The target is a DUF2158 domain-containing protein from Bradyrhizobium: MELKAGDIVMLKSGGQPLTVADVKGDDVICLWMGAEGDLFRETLPLAVLEHLEELDDEDEDEDDEDEE

The starting binder is a nanobody, numbered sequentially along its chain: EVQLLESGGGEVQPGGSLRLSCAASGFTGSISIESWYRQAPGKQREWVSTIINGRMTTYAESVKGRFTISRDNAKNTLYLQMSSLRAEDTAVYYCAKVEVYPDDDTGELKENLYWGQGTLVTVKP

Modelled complex:
């Protein structure tokens, strides 16, 4: 899994989406806003994150049957 | 100087609709997170909706299906389309935006959070 600034991730344990601000090796700097409007910034290990970017959801599984 | 200017609030009947706008100016960095919050009299501010990088949207359960967040990149304006309004939606609505920019010394990204002044939405009984 390769992350870059601007990617959207989630903790593998769940919760709200996080925004990747920067990646430094296996350390991922994440930003999010809390329920009351606080801004949080935390450095999280890559191993606990799951990529939510829509770019990579394309796995075309359409049945293209030829039919008259 | 960064400014967030909210508009579109007002009085509506139950079941009515309003569209709130949050026009932004003065940002020099990237806008990464844009959100709407609201605060009813006597209550804590609560999260309503967020749009991340202009495309991933999330909603509080209480407004899901009734509110839609969006933005216009060309005008740098954030919107909240509210439908099926109820009395409990009465509140001052605030927009918030997170600006991200690099530190000149370390190259480390820094972030700032900005708030608008709020626009009042009143849903009449």
């Amino acid at each position: 899994m390769e992350l870059k600034a601007g990617d959207i991730v989630m903790l593998k344990s769940g919760g709200q989406p996080l925004t990747v601000a920067d990646v430094k090796g296996d350390d991922v700097i994440c930003l999010w806003m809390g329920a009351e409007g606080d801004l949080f910034r935390e450095t999280l290990p890559l191993a606990v994150l799951e990529h939510l970017e829509e770019l990579d959801d394309e796995d075309e599984d359409e049945d293209d049957e030829d039919e008259e | 100087e960064v400014q967030l200017l909210e508009s579109g609030g007002g009085e509506v009947q139950p079941g009515g609709s309003l569209r709130l706008s949050c026009a932004a100016s003065g940002f020099t960095g990237s806008i990464s997170i844009e959100s709407w919050y609201r605060q009813a009299p006597g209550k804590q501010r609560e999260w309503v909706s967020t749009i991340i990088n202009g495309r991933m949207t999330t909603y509080a359960e209480s407004v899901k299906g009734r509110f839609t967040i969006s933005r216009d990149n060309a005008k740098n304006t954030l919107y909240l389309q509210m439908s099926s309004l109820r009395a409990e939606d009465t509140a001052v609505y605030y927009c918030a935006k997170v600006e991200v920019y690099p530190d000149d010394d370390t190259g480390e990204l820094k972030e700032n959070l900005y708030w608008g002044q709020g626009t009042l939405v009143t849903v009449k009984p």

All structures and binding effects here are computed, not measured.

Binder Asn53, in CDR2, hydrogen-bonds to the backbone of target Gly6. Does N53Y do anything to binding at all?

Prediction: Yes, it strengthens it, and this candidate becomes the template, the best design so far and the base for further mutations. Tyr53 gives up the hydrogen bond but lies against target Gly6, Ile8 and Thr19. The ring probably gains by covering strand surface that asparagine leaves exposed.

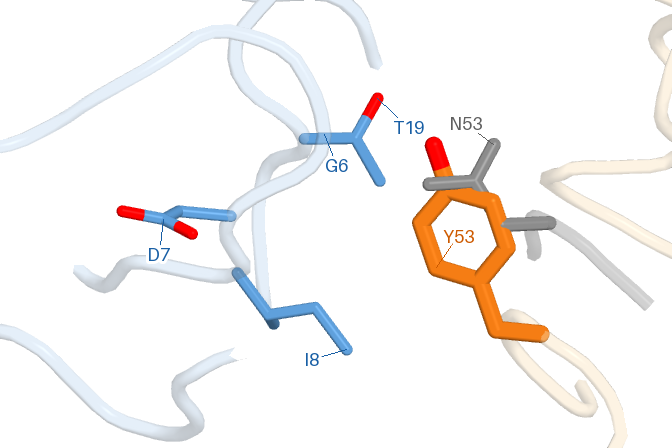
N53Y beside target Gly6, Ile8 and Thr19, with the old side chain gray, the new one orange and target residues blue. In every panel, a dashed line is a polar contact in that particular model; the text goes by what most predictions agree on, which may be fewer bonds.

Binder Glu111, in CDR3, rests against target Leu31, Leu39 and Arg41 and forms a salt bridge with the arginine. Relative to the template, would E111D be expected to raise or lower binding?

Prediction: Neither; binding likely stays about the same, and the template is kept. Asp111 retains both leucine contacts and the salt bridge, which may be why a shorter acid suffices.

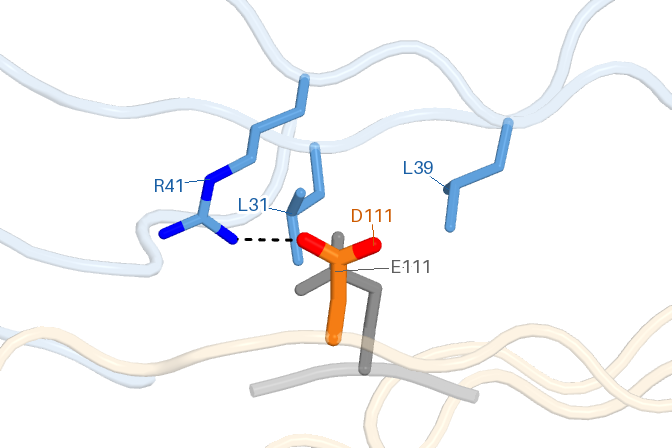
E111D with target Leu31, Leu39 and Arg41.

E111W puts a large aromatic ring in place of that glutamate, between the target's leucines and Arg41. How does this candidate compare with the template in affinity?

Prediction: It falls short. Trp111 touches the same target residues and reaches Ile29 too, but cannot form the salt bridge. The extra hydrophobic contact apparently does not repay the lost charge pair.

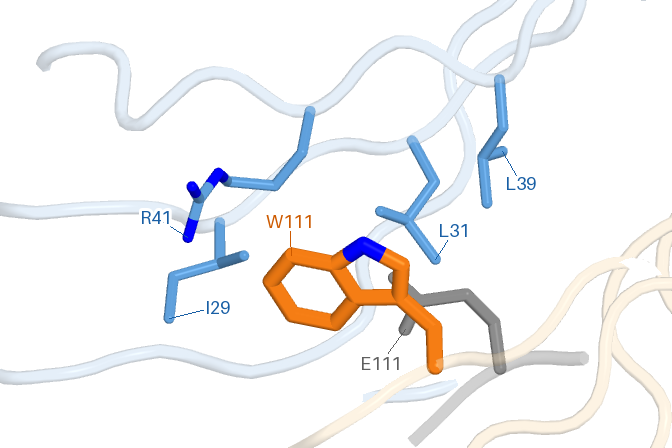
E111W with target Ile29, Leu31, Leu39 and Arg41.

Binder Ile52, in CDR2, contacts target Ile8 and Pro17. Does I52L render the binder less effective?

Prediction: No, more effective, and I52L joins the template. The new leucine keeps both contacts and adds target Thr19. Next to it, binder Tyr53 trades target Ile8 for Asp7 and a hydrogen bond to the Val20 backbone. Moving the side chain's branch point outward seems to let both binder residues settle better.

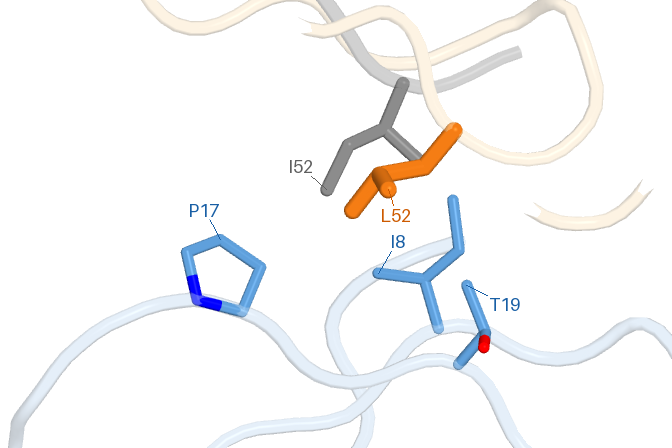
I52L with target Ile8, Pro17 and Thr19.

Binder Ser35, in CDR1, only grazes target Met33. In CDR3, Pro102 has no lasting contact, while Leu109 touches target Ala21 and Ile29 and hydrogen-bonds through its backbone to Arg41. Do S35T, P102R and L109I together compromise recognition of the target?

Prediction: No, recognition improves, and all three enter the template. Thr35, with its added methyl, sits against target Met33. Arg102 forms a salt bridge with target Asp22, though near the like-charged Lys24. Ile109 keeps the backbone bond and exchanges target Ile29 for Asp22. Closer packing and the new charge pair may both help, but no mutation can be credited alone.

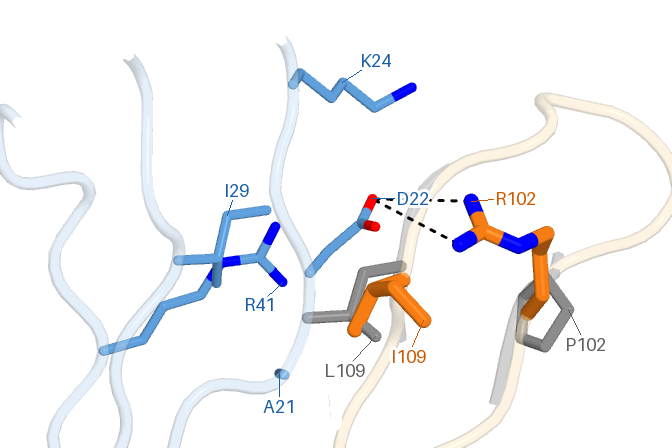
L109I and P102R with target Ala21, Asp22, Lys24, Ile29 and Arg41.

In CDR3, Arg102 and Glu111 now pair with target Asp22 and Arg41, and Ile109 lies on target Ala21 and Asp22. Does combining R102Y, I109N and E111M affect binding at all?

Prediction: Yes, it weakens it. Tyr102 finds no stable partner, and Met111 touches target Leu31 and Arg41 without a complementary charge. Asn109 hydrogen-bonds to the target's Ala21 backbone but loses the bond to Arg41. Removing both salt bridges is a plausible cause.

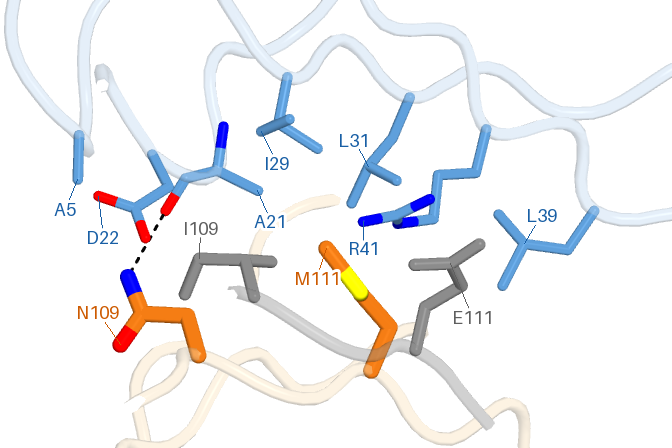
E111M and I109N with target Ala21, Asp22, Leu31, Leu39 and Arg41.

Binder Ser32, in CDR1, touches target Thr19, while Arg102 and Glu111 supply the binder's salt bridges. Would S32A, R102Q and E111R together be expected to raise or lower binding?

Prediction: Lower it, most likely. Ala32 still meets target Thr19, but Gln102 makes no steady contact and Arg111 brings a positive charge beside target Arg41. Binder Ile109 also loses its backbone bond to that arginine. The charge changes look more responsible than the alanine, though they are not separated here.

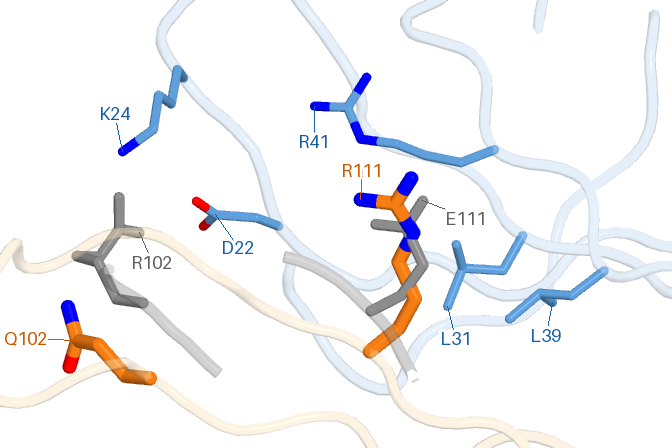
E111R and R102Q with target Asp22, Lys24, Leu31, Leu39 and Arg41.

Binder Thr35 rests on target Met33, binder Leu52 fits against target Ile8, Pro17 and Thr19, and Gly107 in CDR3 has no regular partner. How does a candidate with T35M, L52W and G107A compare with the template in affinity?

Prediction: It falls far short. Met35 and Trp52 keep the old contacts, Trp52 adds a hydrogen bond to target Thr19, and Ala107 stays unengaged. However, binder Ile33 leaves target Leu31, Trp32 and Met33 for Thr19, suggesting that the added bulk disturbs the neighboring fit.

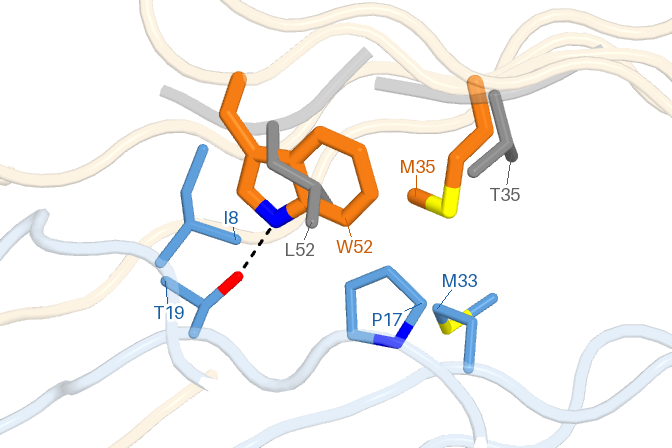
L52W and T35M with target Ile8, Pro17, Thr19 and Met33.

S32G removes the small CDR1 side chain that touches target Thr19. Does it make the binder less effective?

Prediction: Yes, less effective. Gly32 hardly reaches target Thr19, and binder Tyr53 loses touch with target Asp7. A new salt bridge from binder Glu108 to target Lys24 does not compensate. Glycine may both reduce packing and loosen the loop.

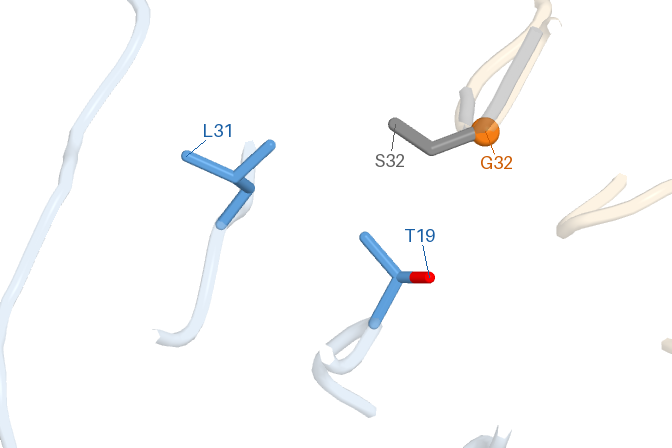
S32G with target Thr19 and Leu31.

Binder Tyr53 covers target Gly6, Asp7 and Thr19 and bonds to the Val20 backbone. Binder Arg55, also in CDR2, bonds to the target's Gly6 backbone, and binder Arg102 pairs with target Asp22. Do Y53N, R55E and R102N compromise recognition?

Prediction: Yes, severely. Asn53 offers only a hydrogen bond to target Gly6, Glu55 merely brushes target Asp56, and Asn102 is disengaged. Binder Leu52 also slips off target Pro17 and Thr19. Lost CDR2 packing probably combines with the cost of making the binder more negative against an acidic target.

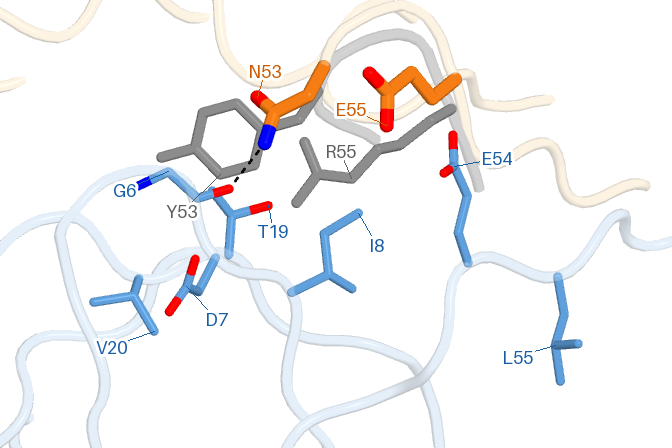
Y53N and R55E with target Gly6, Asp7, Ile8, Thr19 and Val20.

L52Q places an amide where the binder's leucine meets target Ile8, Pro17 and Thr19. Does it do anything to binding?

Prediction: Yes, it weakens it greatly. Gln52 still touches target Ile8 and Pro17 and hydrogen-bonds to Thr19, while binder Tyr53 and Trp115 lose target Asp7 and Met33, respectively. Burying a polar group on this largely nonpolar patch likely costs more than the hydrogen bond returns.

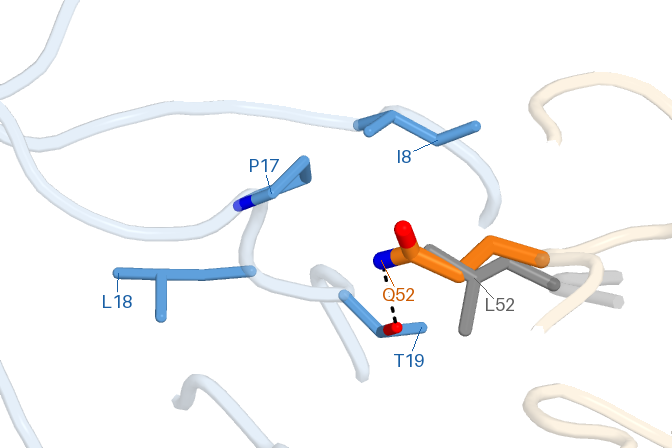
L52Q with target Ile8, Pro17, Leu18 and Thr19.

Binder Glu111 still lies against target Leu31 and Leu39 and pairs with Arg41. Relative to the present template, would E111D be expected to raise or lower binding?

Prediction: Neither; binding is likely about the same, so glutamate stays. Asp111 again preserves the salt bridge and both leucine contacts, suggesting that charge matters more than length here.

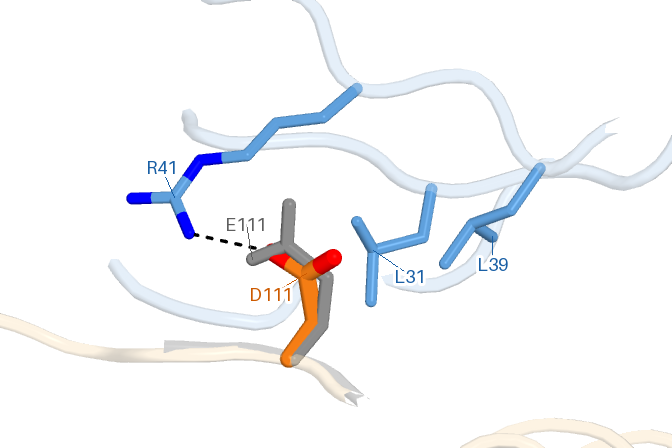
E111D beside target Leu31, Leu39 and Arg41.

Binder Ser32 and Tyr53 both touch target Thr19, the tyrosine also covering Gly6 and Asp7, and Thr58 in CDR2 leans on target Pro17. How does a candidate with S32K, Y53N and T58V compare with the template in affinity?

Prediction: It falls short. Lys32 and Asn53 both contact target Gly6 and leave Thr19, while Val58 scarcely reaches target Pro17. Binder Leu52 loses target Thr19 as well. Thinner packing around that threonine may explain the decline, though no single mutation can be blamed.

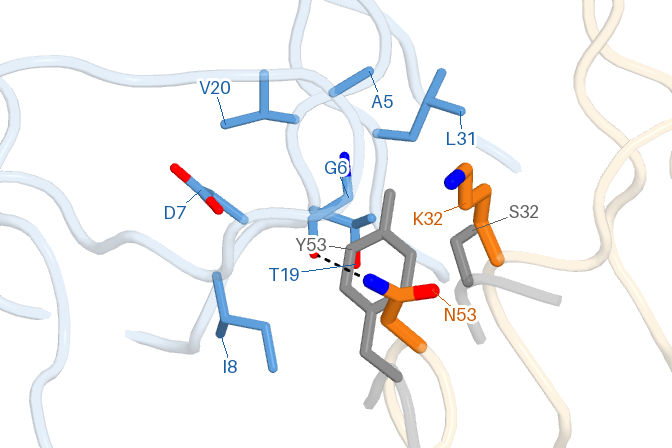
Y53N and S32K with target Gly6, Asp7, Ile8, Thr19 and Val20.

E111R, on its own, reverses the binder charge that faces target Arg41 beside Leu31 and Leu39. Does it render the binder less effective?

Prediction: Yes, far less effective. The candidate cannot be placed reliably on the target, so its contacts are unknown. Repulsion from target Arg41 in place of a salt bridge is a reasonable inference.

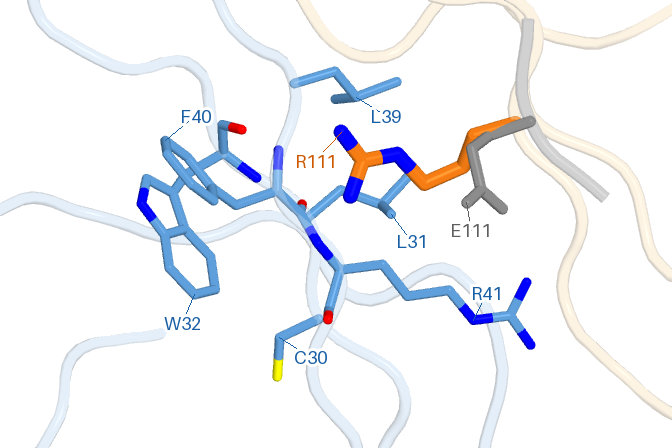
E111R, laid onto the template's pose, with target Leu31, Leu39 and Arg41.

Binder Arg55 bonds to the target's Gly6 backbone, binder Arg102 pairs with target Asp22, and binder Ile109 contacts target Ala21 and Asp22. Do R55Y, R102S and I109R compromise recognition?

Prediction: Yes, recognition suffers. Tyr55 exchanges the hydrogen bond for contact with target Ile8, and Ser102 has no steady partner. Arg109 bonds to the target's Ala21 backbone and touches Asp22 without forming a salt bridge, so an arginine here does not appear to replace the one at 102.

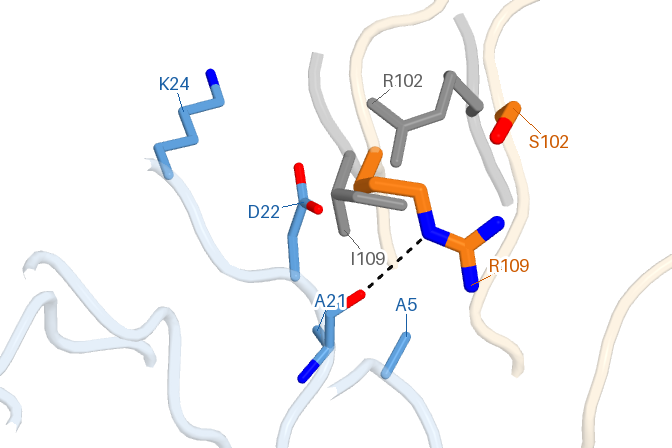
I109R and R102S with target Ala5, Ala21, Asp22 and Lys24.

Binder Tyr53 spans target Gly6, Asp7 and Thr19, Met56 in CDR2 contacts the target's Ile8, Pro17 and Leu52, and binder Glu111 pairs with target Arg41. Do Y53S, M56Y and E111D together change binding at all?

Prediction: Yes, they weaken it. Tyr56 keeps methionine's partners and Asp111 keeps the salt bridge. Ser53 bonds to the target's Gly6 backbone and touches Ile8, but lacks the ring's coverage. Since E111D alone is about neutral, suspicion falls on CDR2, especially Y53S.

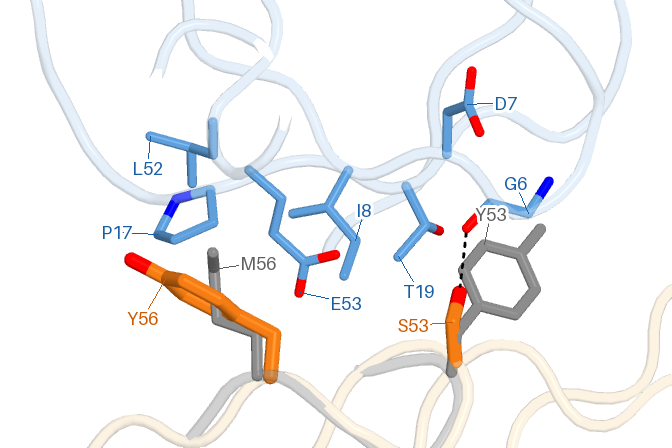
M56Y and Y53S with target Gly6, Asp7, Ile8, Pro17, Thr19 and Leu52.

S32R puts a long, charged side chain where the binder's serine touches target Thr19. Would it be expected to raise or lower binding?

Prediction: Lower it, most likely by a wide margin. Arg32 hydrogen-bonds to the target's Val20 backbone, but binder Leu52 and Tyr53 both lose target Thr19. The arginine seems too large for this spot and may push CDR2 out of place.

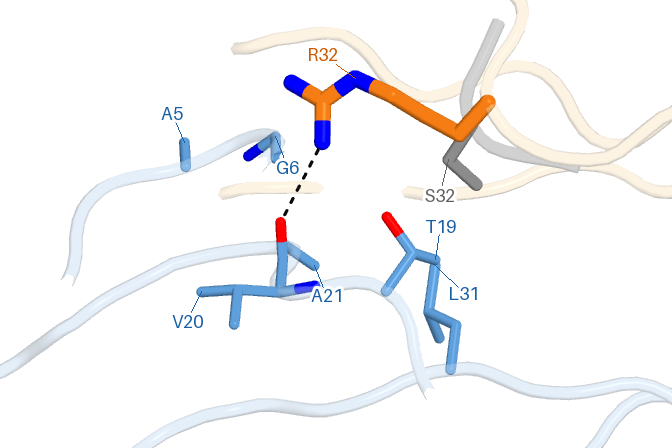
S32R with target Gly6, Thr19, Val20 and Ala21.

M56Y alone replaces the binder methionine lying against the target's Ile8, Pro17 and Leu52. How does this candidate compare with the template in affinity?

Prediction: It matches the template closely, and methionine stays. Tyr56 touches the same residues, so the patch seems to accept either side chain. This also supports Y53S as the likely cause of the decline when it accompanies M56Y and E111D.

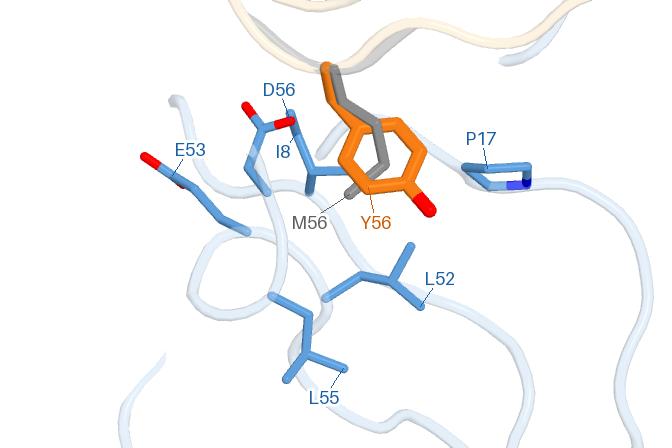
M56Y with target Ile8, Pro17 and Leu52.

The best design overall carries S35T, I52L, N53Y, P102R and L109I. Its interface is modelled with confidence, and it is predicted to bind far better than the starting nanobody: EVQLLESGGGEVQPGGSLRLSCAASGFTGSISIETWYRQAPGKQREWVSTILYGRMTTYAESVKGRFTISRDNAKNTLYLQMSSLRAEDTAVYYCAKVEVYRDDDTGEIKENLYWGQGTLVTVKP

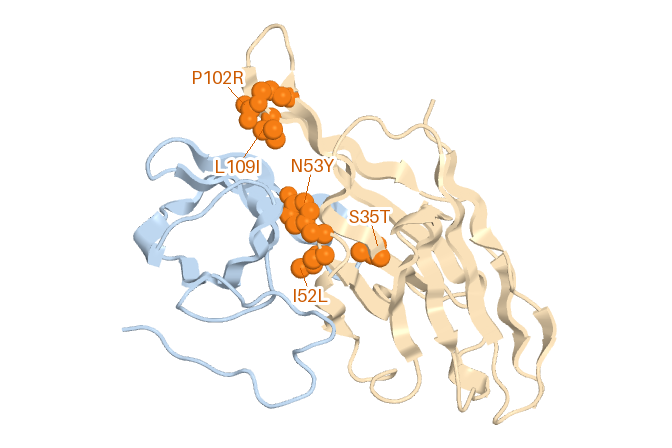
The whole final complex, with the target pale blue, the binder pale orange and side chains that differ from the start as orange spheres.

Against this target, the predictions favor close packing by CDR2: leucine at binder position 52 against target Ile8, Pro17 and Thr19, and tyrosine at 53 over target Gly6, Asp7 and Thr19. Binder position 56 accepts methionine or tyrosine. Nearby position 32 appears to need a small side chain such as serine, with both glycine and arginine faring worse.

In CDR3 they favor an acid at 111, either glutamate or aspartate, facing target Arg41. Binder Arg102 and Ile109 near target Asp22 are favored as a group with binder Thr35. That threonine joins binder Ile33, Tyr37, Val98, Leu113 and Trp115 around target Met33, while binder Trp47 bonds backbone to backbone with target Ala35, although these other positions are not varied.

The predictions argue against a polar residue at binder position 52, added bulk at 35 and 52 together, a small residue at 53, and removing or reversing the charge at 111. A new hydrogen bond is not expected to rescue a mutation that disrupts the packing around it.